# A nanobody against a DUF2622 protein from the Parcubacteria group

The nanobody covers two helical stretches of this DUF2622 domain-containing protein, together with neighbouring loop residues and the edge of a strand. The surface mixes hydrophobic side chains with small polar ones and exposed backbone. Nothing here is measured: every structure and effect is a computed prediction.

Target: MKSYTVRIELQNSVLGDYEPLHAAMESAGFRKFIISDQGIKYKLPNGEYNISGNFDRATILSLSKNAVTTTNKNAEILVTESSGRTWANLKVIK

Starting nanobody: QVQLVESGGGLVQAGGSLRLACIASGRTSIIAASAWFRQAPGKEREFVAAIFWDVNLIYYGESVKGRFTISRDNAKNTVYLQMNRLKPEDTAVYFCAAAKLPTIYPSEESKYDFWGQGTQVTVSS

Predicted starting complex, target first:
């Protein structure tokens, strides 16, 4: 089981262009939150996504690229395989 | 804008084999994943297999794993389901499905944008 953080920045975009991206990323299996050891969900910063599974980085990149096509925008995409994550000041969500 | 047509269904004796084909036409460049589902009379539609077009990821339902093989012919816009060691329990209408967006949840019907009309497979004892 591997965990990934994906950072996506849409090029030449306005705020509304991110709504289709969020929907497509969620449909593909990404989440905009991370879960603490106590089971509490925290919202990730805008443009950041969480996914876990037995997949390699190339697969996670491919899922992300396909989601970006729904926006009709070019994007910068960074896929990071995480050995751990820690945070401050993220909002709790239900 | 994408049409899917299944073929290859029919009647076969238990222990036999069939190969289903799903031919895509129209704007096929938008397809990122393909799948097979099946529905037996009186039962809910069941996931059979899925294949991602961009990466070599393949998924199988537990009841068909080891007996069925999904594959893709890039040149013909065709996805195949090779069904071996068929059992009466495999009797169903088999549907081809395709998605514009791949997902790690290949068994969820809501993830598929295009559906074929289905082809009947009947396995006699």
């Amino acid at each position: 089981m591997k965990s990934y953080t994906v950072r996506i920045e849409l090029q030449n975009s306005v705020l509304g262009d991110y709504e289709p991206l969020h929907a497509a990323m969620e449909s593909a299996g990404f989440r905009k939150f991370i879960i603490s050891d106590q089971g509490i969900k925290y919202k990730l910063p805008n443009g950041e996504y969480n996914i876990s599974g037995n997949f390699d980085r190339a697969t996670i990149l491919s899922l992300s690229k396909n989601a970006v096509t729904t926006t009709n925008k070019n994007a910068e995409i960074l896929v990071t395989e995480s050995s751990g994550r820690t945070w401050a000041n993220l909002k709790v969500i239900k | 804008q994408v049409q899917l047509v299944e073929s290859g269904g029919g009647l076969v004796q238990a222990g036999g084999s069939l190969r289903l084909a799903c031919i895509a036409s129209g704007r096929t460049s938008i397809i990122a994943a393909s799948a097979w589902f099946r529905q037996a009379p009186g039962k809910e539609r069941e996931f059979v297999a899925a294949i991602f077009w961009d990466v070599n990821l393949i998924y199988y339902g537990e009841s068909v794993k080891g007996r069925f093989t999904i594959s893709r012919d890039n040149a013909k816009n065709t996805v195949y389901l090779q069904m071996n060691r068929l059992k009466p329990e495999d009797t169903a209408v088999y549907f081809c499905a395709a998605a514009k967006l791949p997902t790690i949840y290949p068994s969820e019907e809501s993830k598929y944008d295009f559906w074929g009309q289905g082809t009947q497979v009947t396995v006699s004892s």

Residues are numbered sequentially along each chain, not by an antibody scheme. Swaps are always in the binder, and each mutant is built on and compared with the baseline, the best design so far.

## Mutant 1

Asp54 to Asn in CDR2 comes with Ile104 to Asn and Lys111 to His in CDR3. Asp54 hydrogen-bonds to the target's Asn66, and Lys111 to its Ser27 backbone. Ile104 pairs backbone to backbone with the target's Ala28 and rests against Gly29, Ile51 and Phe55.

Introduced into the baseline, these swaps produce a large loss in predicted binding. No reliable pose emerges. A polar amide may suit the hydrophobic patch poorly, but no swap is isolated.

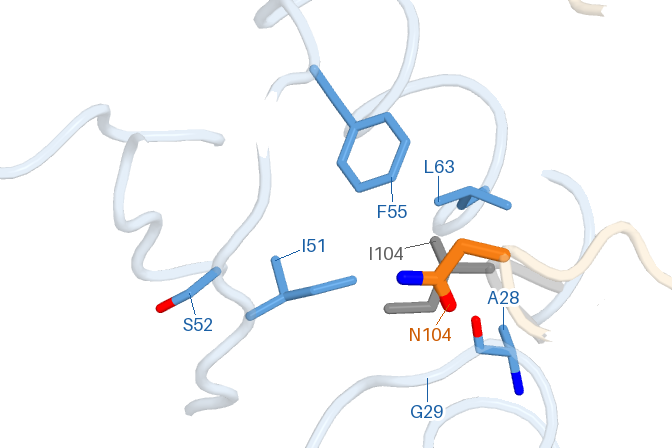
Ile104 to Asn overlaid on the baseline pose near Ala28, Ile51 and Phe55, with the old side chain gray, the new one orange and target residues blue. Here and below, any dashes link polar atoms that lie close in one sampled model; the text goes by what most predictions agree on, which may be fewer bonds.

## Mutant 2

The swaps are Val55 to Met, Pro102 to Ala and Ile104 to Glu. Val55 lies against the target's Thr59 and Ser62, Pro102 against its Leu63 and Asn66, and Ile104 in the hydrophobic patch.

Modelled binding is far worse than the baseline's, and the binder's placement is uncertain. Burying a carboxylate at 104 is one plausible cost.

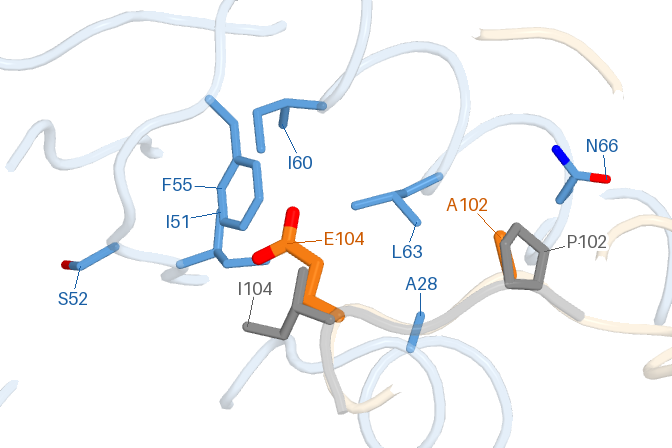
Ile104 to Glu and Pro102 to Ala overlaid on the baseline pose, near target Ile51, Phe55, Leu63 and Asn66.

## Mutant 3

Tyr105 to Ser replaces a CDR3 residue that covers the target's Gly29.

Predicted affinity falls sharply, with no dependable pose. Glycine leaves backbone exposed for a flat ring to lie on, and serine is probably too small to substitute.

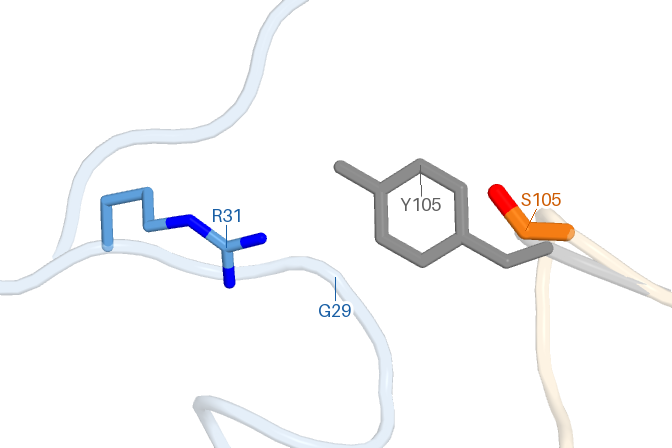
Tyr105 to Ser overlaid on the baseline pose, beside target Gly29 and Arg31.

## Mutant 4

Pro102 to Val, Tyr105 to Gln and Lys111 to Glu alter residues touching the target's Leu63 and Asn66, its Gly29, and its Ser27, respectively.

In predicted binding, this mutant is far inferior to the baseline. It finds no convincing placement. The lost ring and the reversed charge could both contribute.

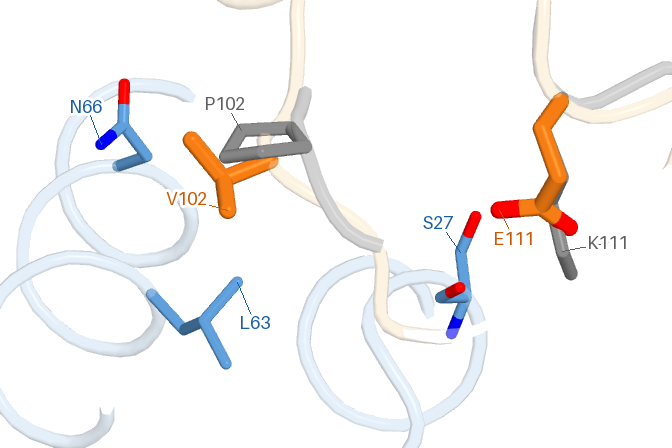
Pro102 to Val and Lys111 to Glu overlaid on the baseline pose, near target Ser27, Leu63 and Asn66.

## Mutant 5

Lys111 to Asp changes the residue that hydrogen-bonds to the target's Ser27 backbone.

This swap produces a large loss in computed binding, leaving the pose unresolved. A backbone carbonyl is a natural partner for lysine, whereas a short acid may be unwelcome there or may disturb CDR3.

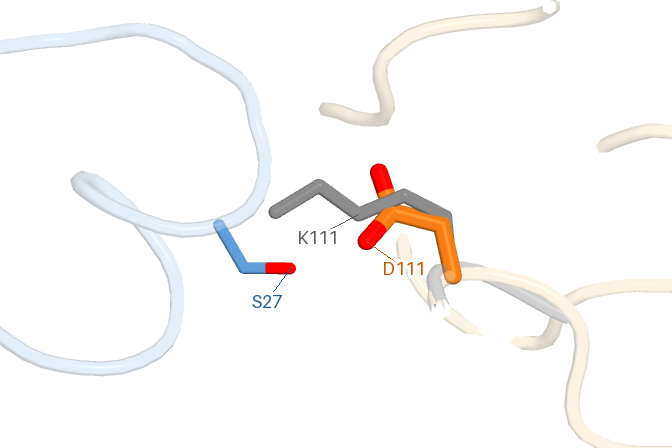
Lys111 to Asp overlaid on the baseline pose, beside target Ser27.

## Mutant 6

Ile104 to Leu puts an isomer in place of the residue contacting the target's Ala28, Gly29, Ile51 and Phe55.

Binding is predicted to be much worse than the baseline's, and no trustworthy pose results. Hydrophobicity alone seems insufficient. Isoleucine branches next to the backbone, which may both fit the patch and favor the extended conformation that pairs with Ala28.

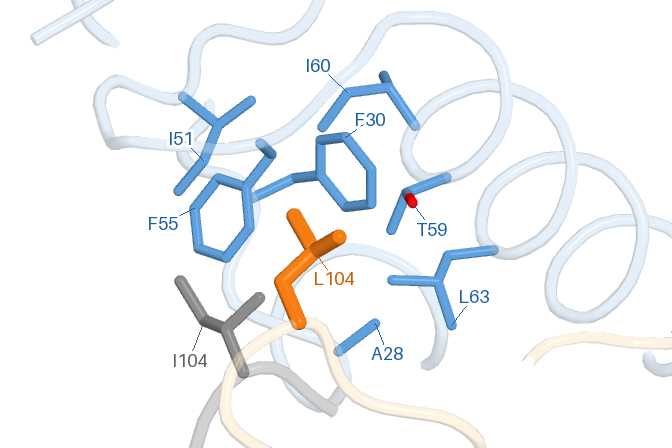
Ile104 to Leu among target Ala28, Phe30, Ile51, Phe55 and Leu63.

## Mutant 7

Ile30 to Ser and Ala32 to Lys in CDR1 accompany Thr103 to Ser. Ile30 has no lasting target contact, and Ala32 only grazes the target's Asn66. Thr103 hydrogen-bonds to the target backbone at Ser27 and Ala28, and leans on Ala28.

Predicted affinity rises, and all three swaps enter the baseline. Lys32 now lies against the target's Asn66, while Ser30 stays clear. Ser103 keeps the Ser27 bond and Ala28 packing but drops the Ala28 bond, and the binder's Asp54 loses its bond to Asn66. Lysine's reach may help, though the credit cannot be divided.

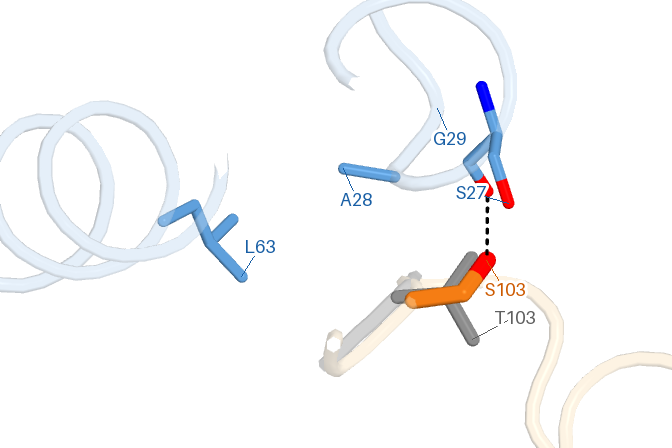
Thr103 to Ser beside target Ser27, Ala28 and Gly29.

## Mutant 8

Ala33 to Met enlarges a CDR1 residue with no consistent target contact.

The swap makes the binder superior in modelled binding and is carried forward. Met33 makes no steady contact either, so contacts do not explain the gain. It may support the binding loops from within.

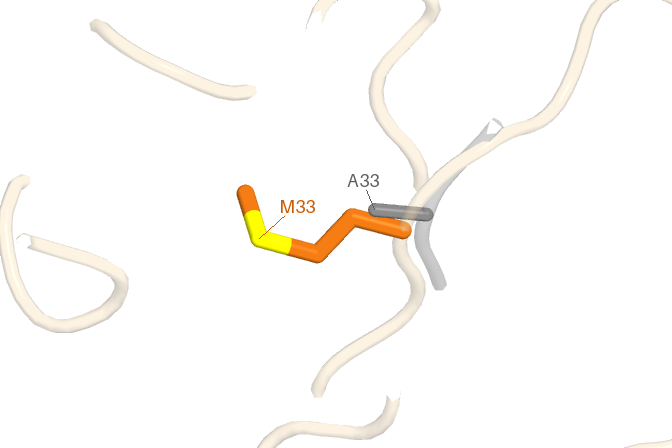
Ala33 to Met, with no target residue close enough to draw.

## Mutant 9

The swaps are Ser103 to Gln, Ile104 to His and Lys111 to Arg. Ser103 and Lys111 bond to the target's Ser27 backbone, and Ile104 occupies the hydrophobic patch.

Together they produce a large loss in predicted binding, without a credible pose. Even leucine is a poor replacement at 104, so histidine is a likely contributor.

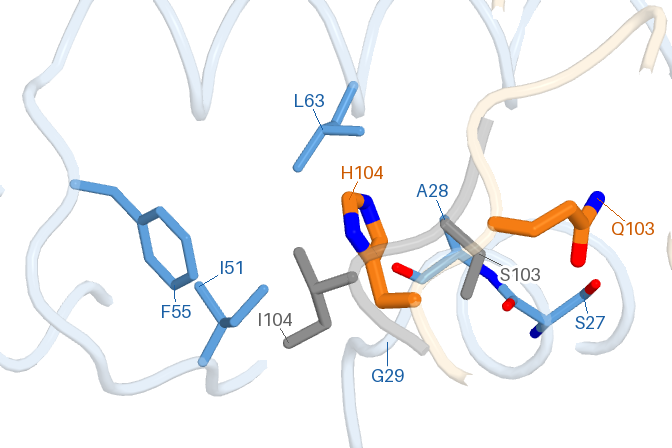
Ile104 to His and Ser103 to Gln overlaid on the baseline pose, near target Ser27, Ala28, Ile51 and Phe55.

## Mutant 10

Lys32 to Tyr, Ser103 to Thr and Glu108 to Asp come together. Lys32 touches the target's Asn66, Ser103 its Ser27 and Ala28, and Glu108 nothing consistently.

Computed binding is far worse than the baseline's. Yet Tyr32 and Thr103 keep their predecessors' contacts, and Asp108 stays clear. The binder's Leu101 trades the target's Asn66 for Thr70, and its Asp54 gains a hydrogen bond to Ser62. This suggests a shifted fit, but hardly explains so large a drop.

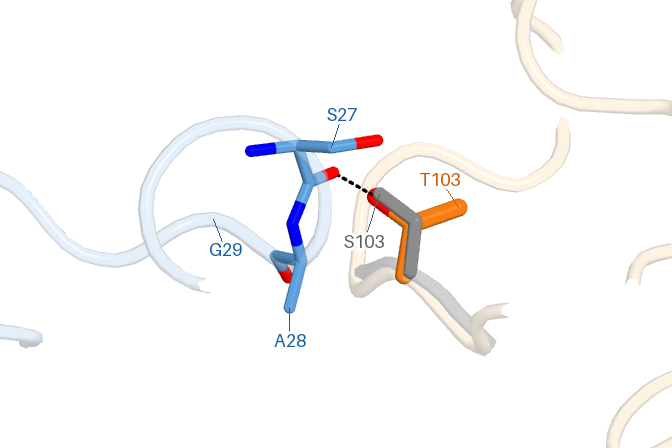
Ser103 to Thr beside target Ser27, Ala28 and Gly29.

## Mutant 11

The swaps are Lys32 to Gly, Pro102 to Tyr and Glu108 to Arg. Lys32 and Pro102 both meet the target's Asn66, Pro102 also meets Leu63, and Glu108 has no steady partner.

Predicted affinity falls. Gly32 loses contact, Arg108 makes none, and the binder's Val55 leaves the target's Thr59. Tyr102 keeps proline's contacts and adds the target's Ser62, while the binder's backbone at 100 and 102 now hydrogen-bonds to Asn66. The losses apparently outweigh these additions.

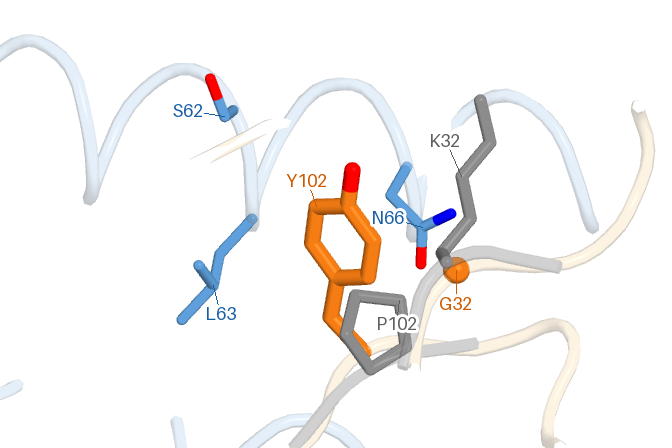
Pro102 to Tyr and Lys32 to Gly near target Ser62, Leu63 and Asn66.

## Mutant 12

Lys32 to Gly, now alone, removes the side chain resting on the target's Asn66.

The mutant is inferior to the baseline in predicted binding. The contact disappears, and glycine may also loosen CDR1. This swap could account for the previous loss, so Tyr102 need not be harmful.

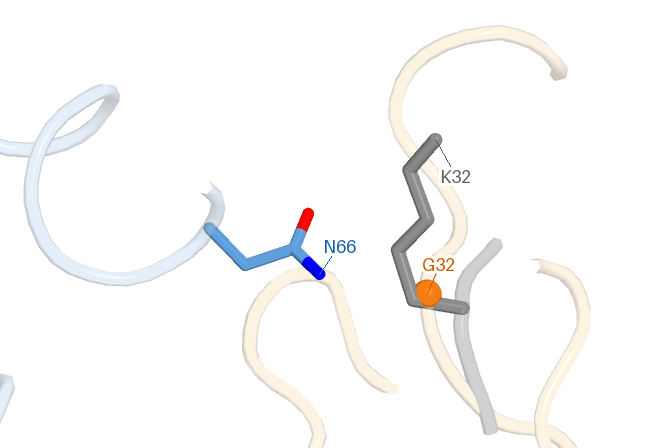
Lys32 to Gly beside target Asn66.

## Mutant 13

Phe52 to Gly joins Ser103 to Leu and Lys111 to Pro. Phe52, in CDR2, brushes the target's Leu63, while the other two bond to its Ser27 backbone.

These swaps produce a large loss in modelled binding, and no clear pose remains. Neither leucine nor proline offers a side-chain hydrogen bond, and glycine or proline could reshape the loops.

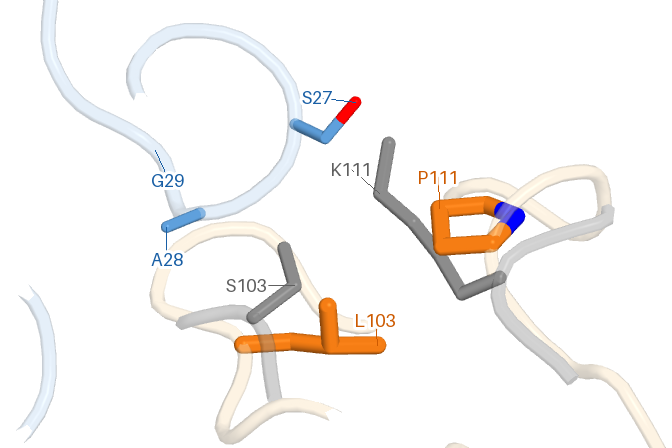
Ser103 to Leu and Lys111 to Pro near target Ser27, Ala28 and Gly29.

## Mutant 14

The swaps are Leu57 to Val, Ile104 to Asn and Tyr105 to His. Leu57 and Ile104 share the target's Phe55, and Tyr105 covers its Gly29.

Binding is expected to be far worse than the baseline's, with the placement uncertain. Asn104 is again suspect, and the shorter valine may fall short of Phe55.

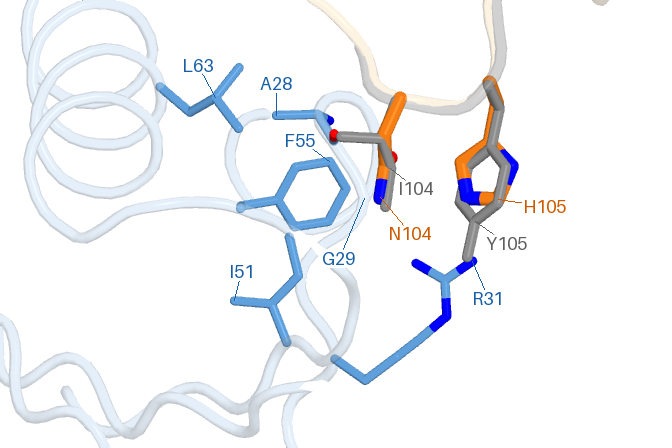
Ile104 to Asn and Tyr105 to His overlaid on the baseline pose, near target Gly29, Arg31, Ile51 and Phe55.

## Mutant 15

Tyr105 to His, on its own, changes the ring over the target's Gly29.

Predicted affinity is about level, and the baseline keeps tyrosine. His105 only skims the target's Gly29 and Arg31. Given the loss with serine, a flat ring seems to matter more than its identity.

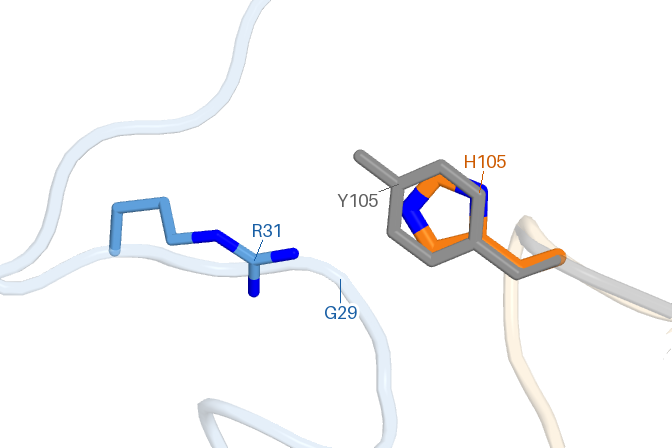
Tyr105 to His beside target Gly29 and Arg31.

## Mutant 16

The swaps are Tyr59 to Leu, Leu101 to Tyr and Tyr105 to Glu. Tyr59 grazes the target's Phe55, Leu101 sits against its Ala24 and Asn66, and Tyr105 covers its Gly29.

In computed binding, the mutant is far inferior to the baseline and has no reliable pose. Losing the ring at 105 may suffice, though Tyr101 could also crowd the target's helices.

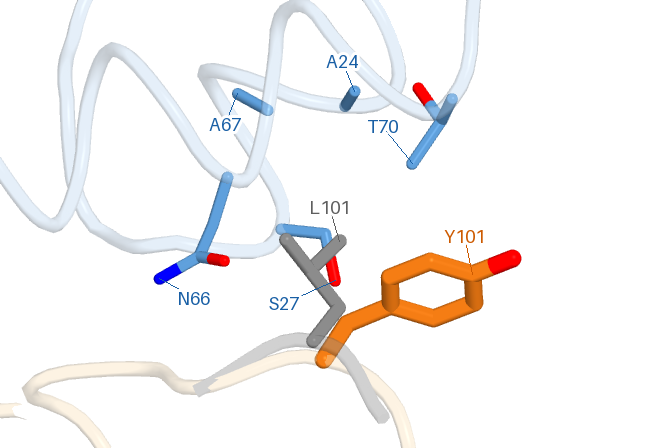
Leu101 to Tyr among target Ala24, Ser27, Asn66, Ala67 and Thr70.

## Mutant 17

Phe52 to Leu and Trp53 to Asn come with Pro102 to Leu. Phe52 lightly touches the target's Leu63, Trp53 has no steady contact, and Pro102 rests on Leu63 and Asn66.

Introduced into the baseline, the swaps produce a gain in predicted binding and are kept. Leu52 and Asn53 make no steady contact. Leu102 retains proline's packing, and the binder's backbone at 100 and 102 hydrogen-bonds to the target's Asn66, while Lys111 loses its bond to Ser27. Replacing proline frees a backbone NH and may let the loop settle onto Asn66, as with Tyr102, but the CDR2 swaps could share the credit.

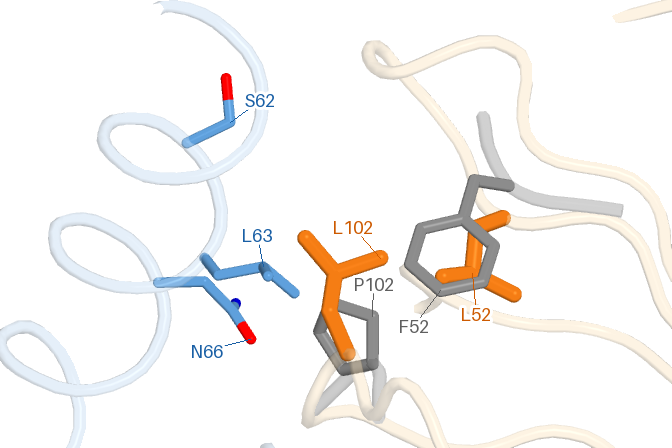
Pro102 to Leu and Phe52 to Leu near target Ser62, Leu63 and Asn66.

## The resulting design

Mutant 17 is the best overall, with a confidently modelled interface and far better predicted binding than the start. It carries Ile30 to Ser, Ala32 to Lys, Ala33 to Met, Phe52 to Leu, Trp53 to Asn, Pro102 to Leu and Thr103 to Ser.

Final nanobody: QVQLVESGGGLVQAGGSLRLACIASGRTSSIKMSAWFRQAPGKEREFVAAILNDVNLIYYGESVKGRFTISRDNAKNTVYLQMNRLKPEDTAVYFCAAAKLLSIYPSEESKYDFWGQGTQVTVSS

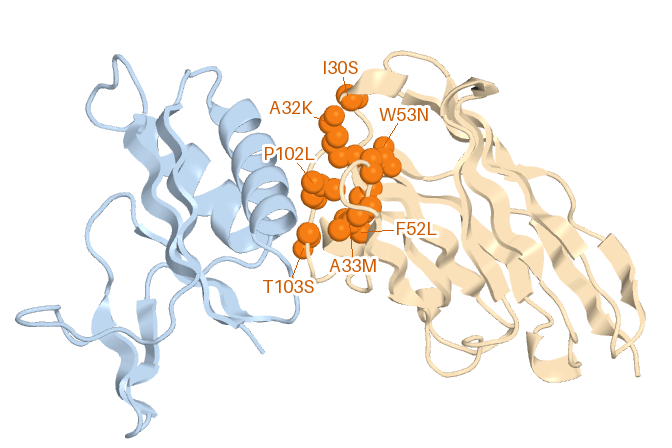
The final complex, with the target pale blue, the binder pale orange and side chains that differ from the start as orange spheres.

## What this target wants

The predictions favor an interface carried by CDR3. They prefer isoleucine at 104, against the target's Ile51 and Phe55 and paired with its Ala28 backbone, and a flat ring at 105 over its Gly29. A small hydroxyl side chain at 103 serves the target's Ser27 backbone. Leucines at 101 and 102 cover its Ala24, Leu63, Asn66 and Ala67, while the binder's backbone bonds to Asn66. Lys111 stays against the target's Ser27, though its hydrogen bond appears dispensable.

Outside CDR3, the binder's Val55 and Leu57 supply nonpolar contact with the target's Thr59 and Phe55. The predictions also prefer lysine to glycine at 32 and, for unclear reasons, methionine to alanine at 33.

The clearest swaps to avoid are Ile104 to Leu, Tyr105 to Ser, Lys111 to Asp and Lys32 to Gly, each predicted to weaken binding on its own. Polar residues at 104 and bulky ones at 103 also look unfavorable, but appear only alongside other swaps.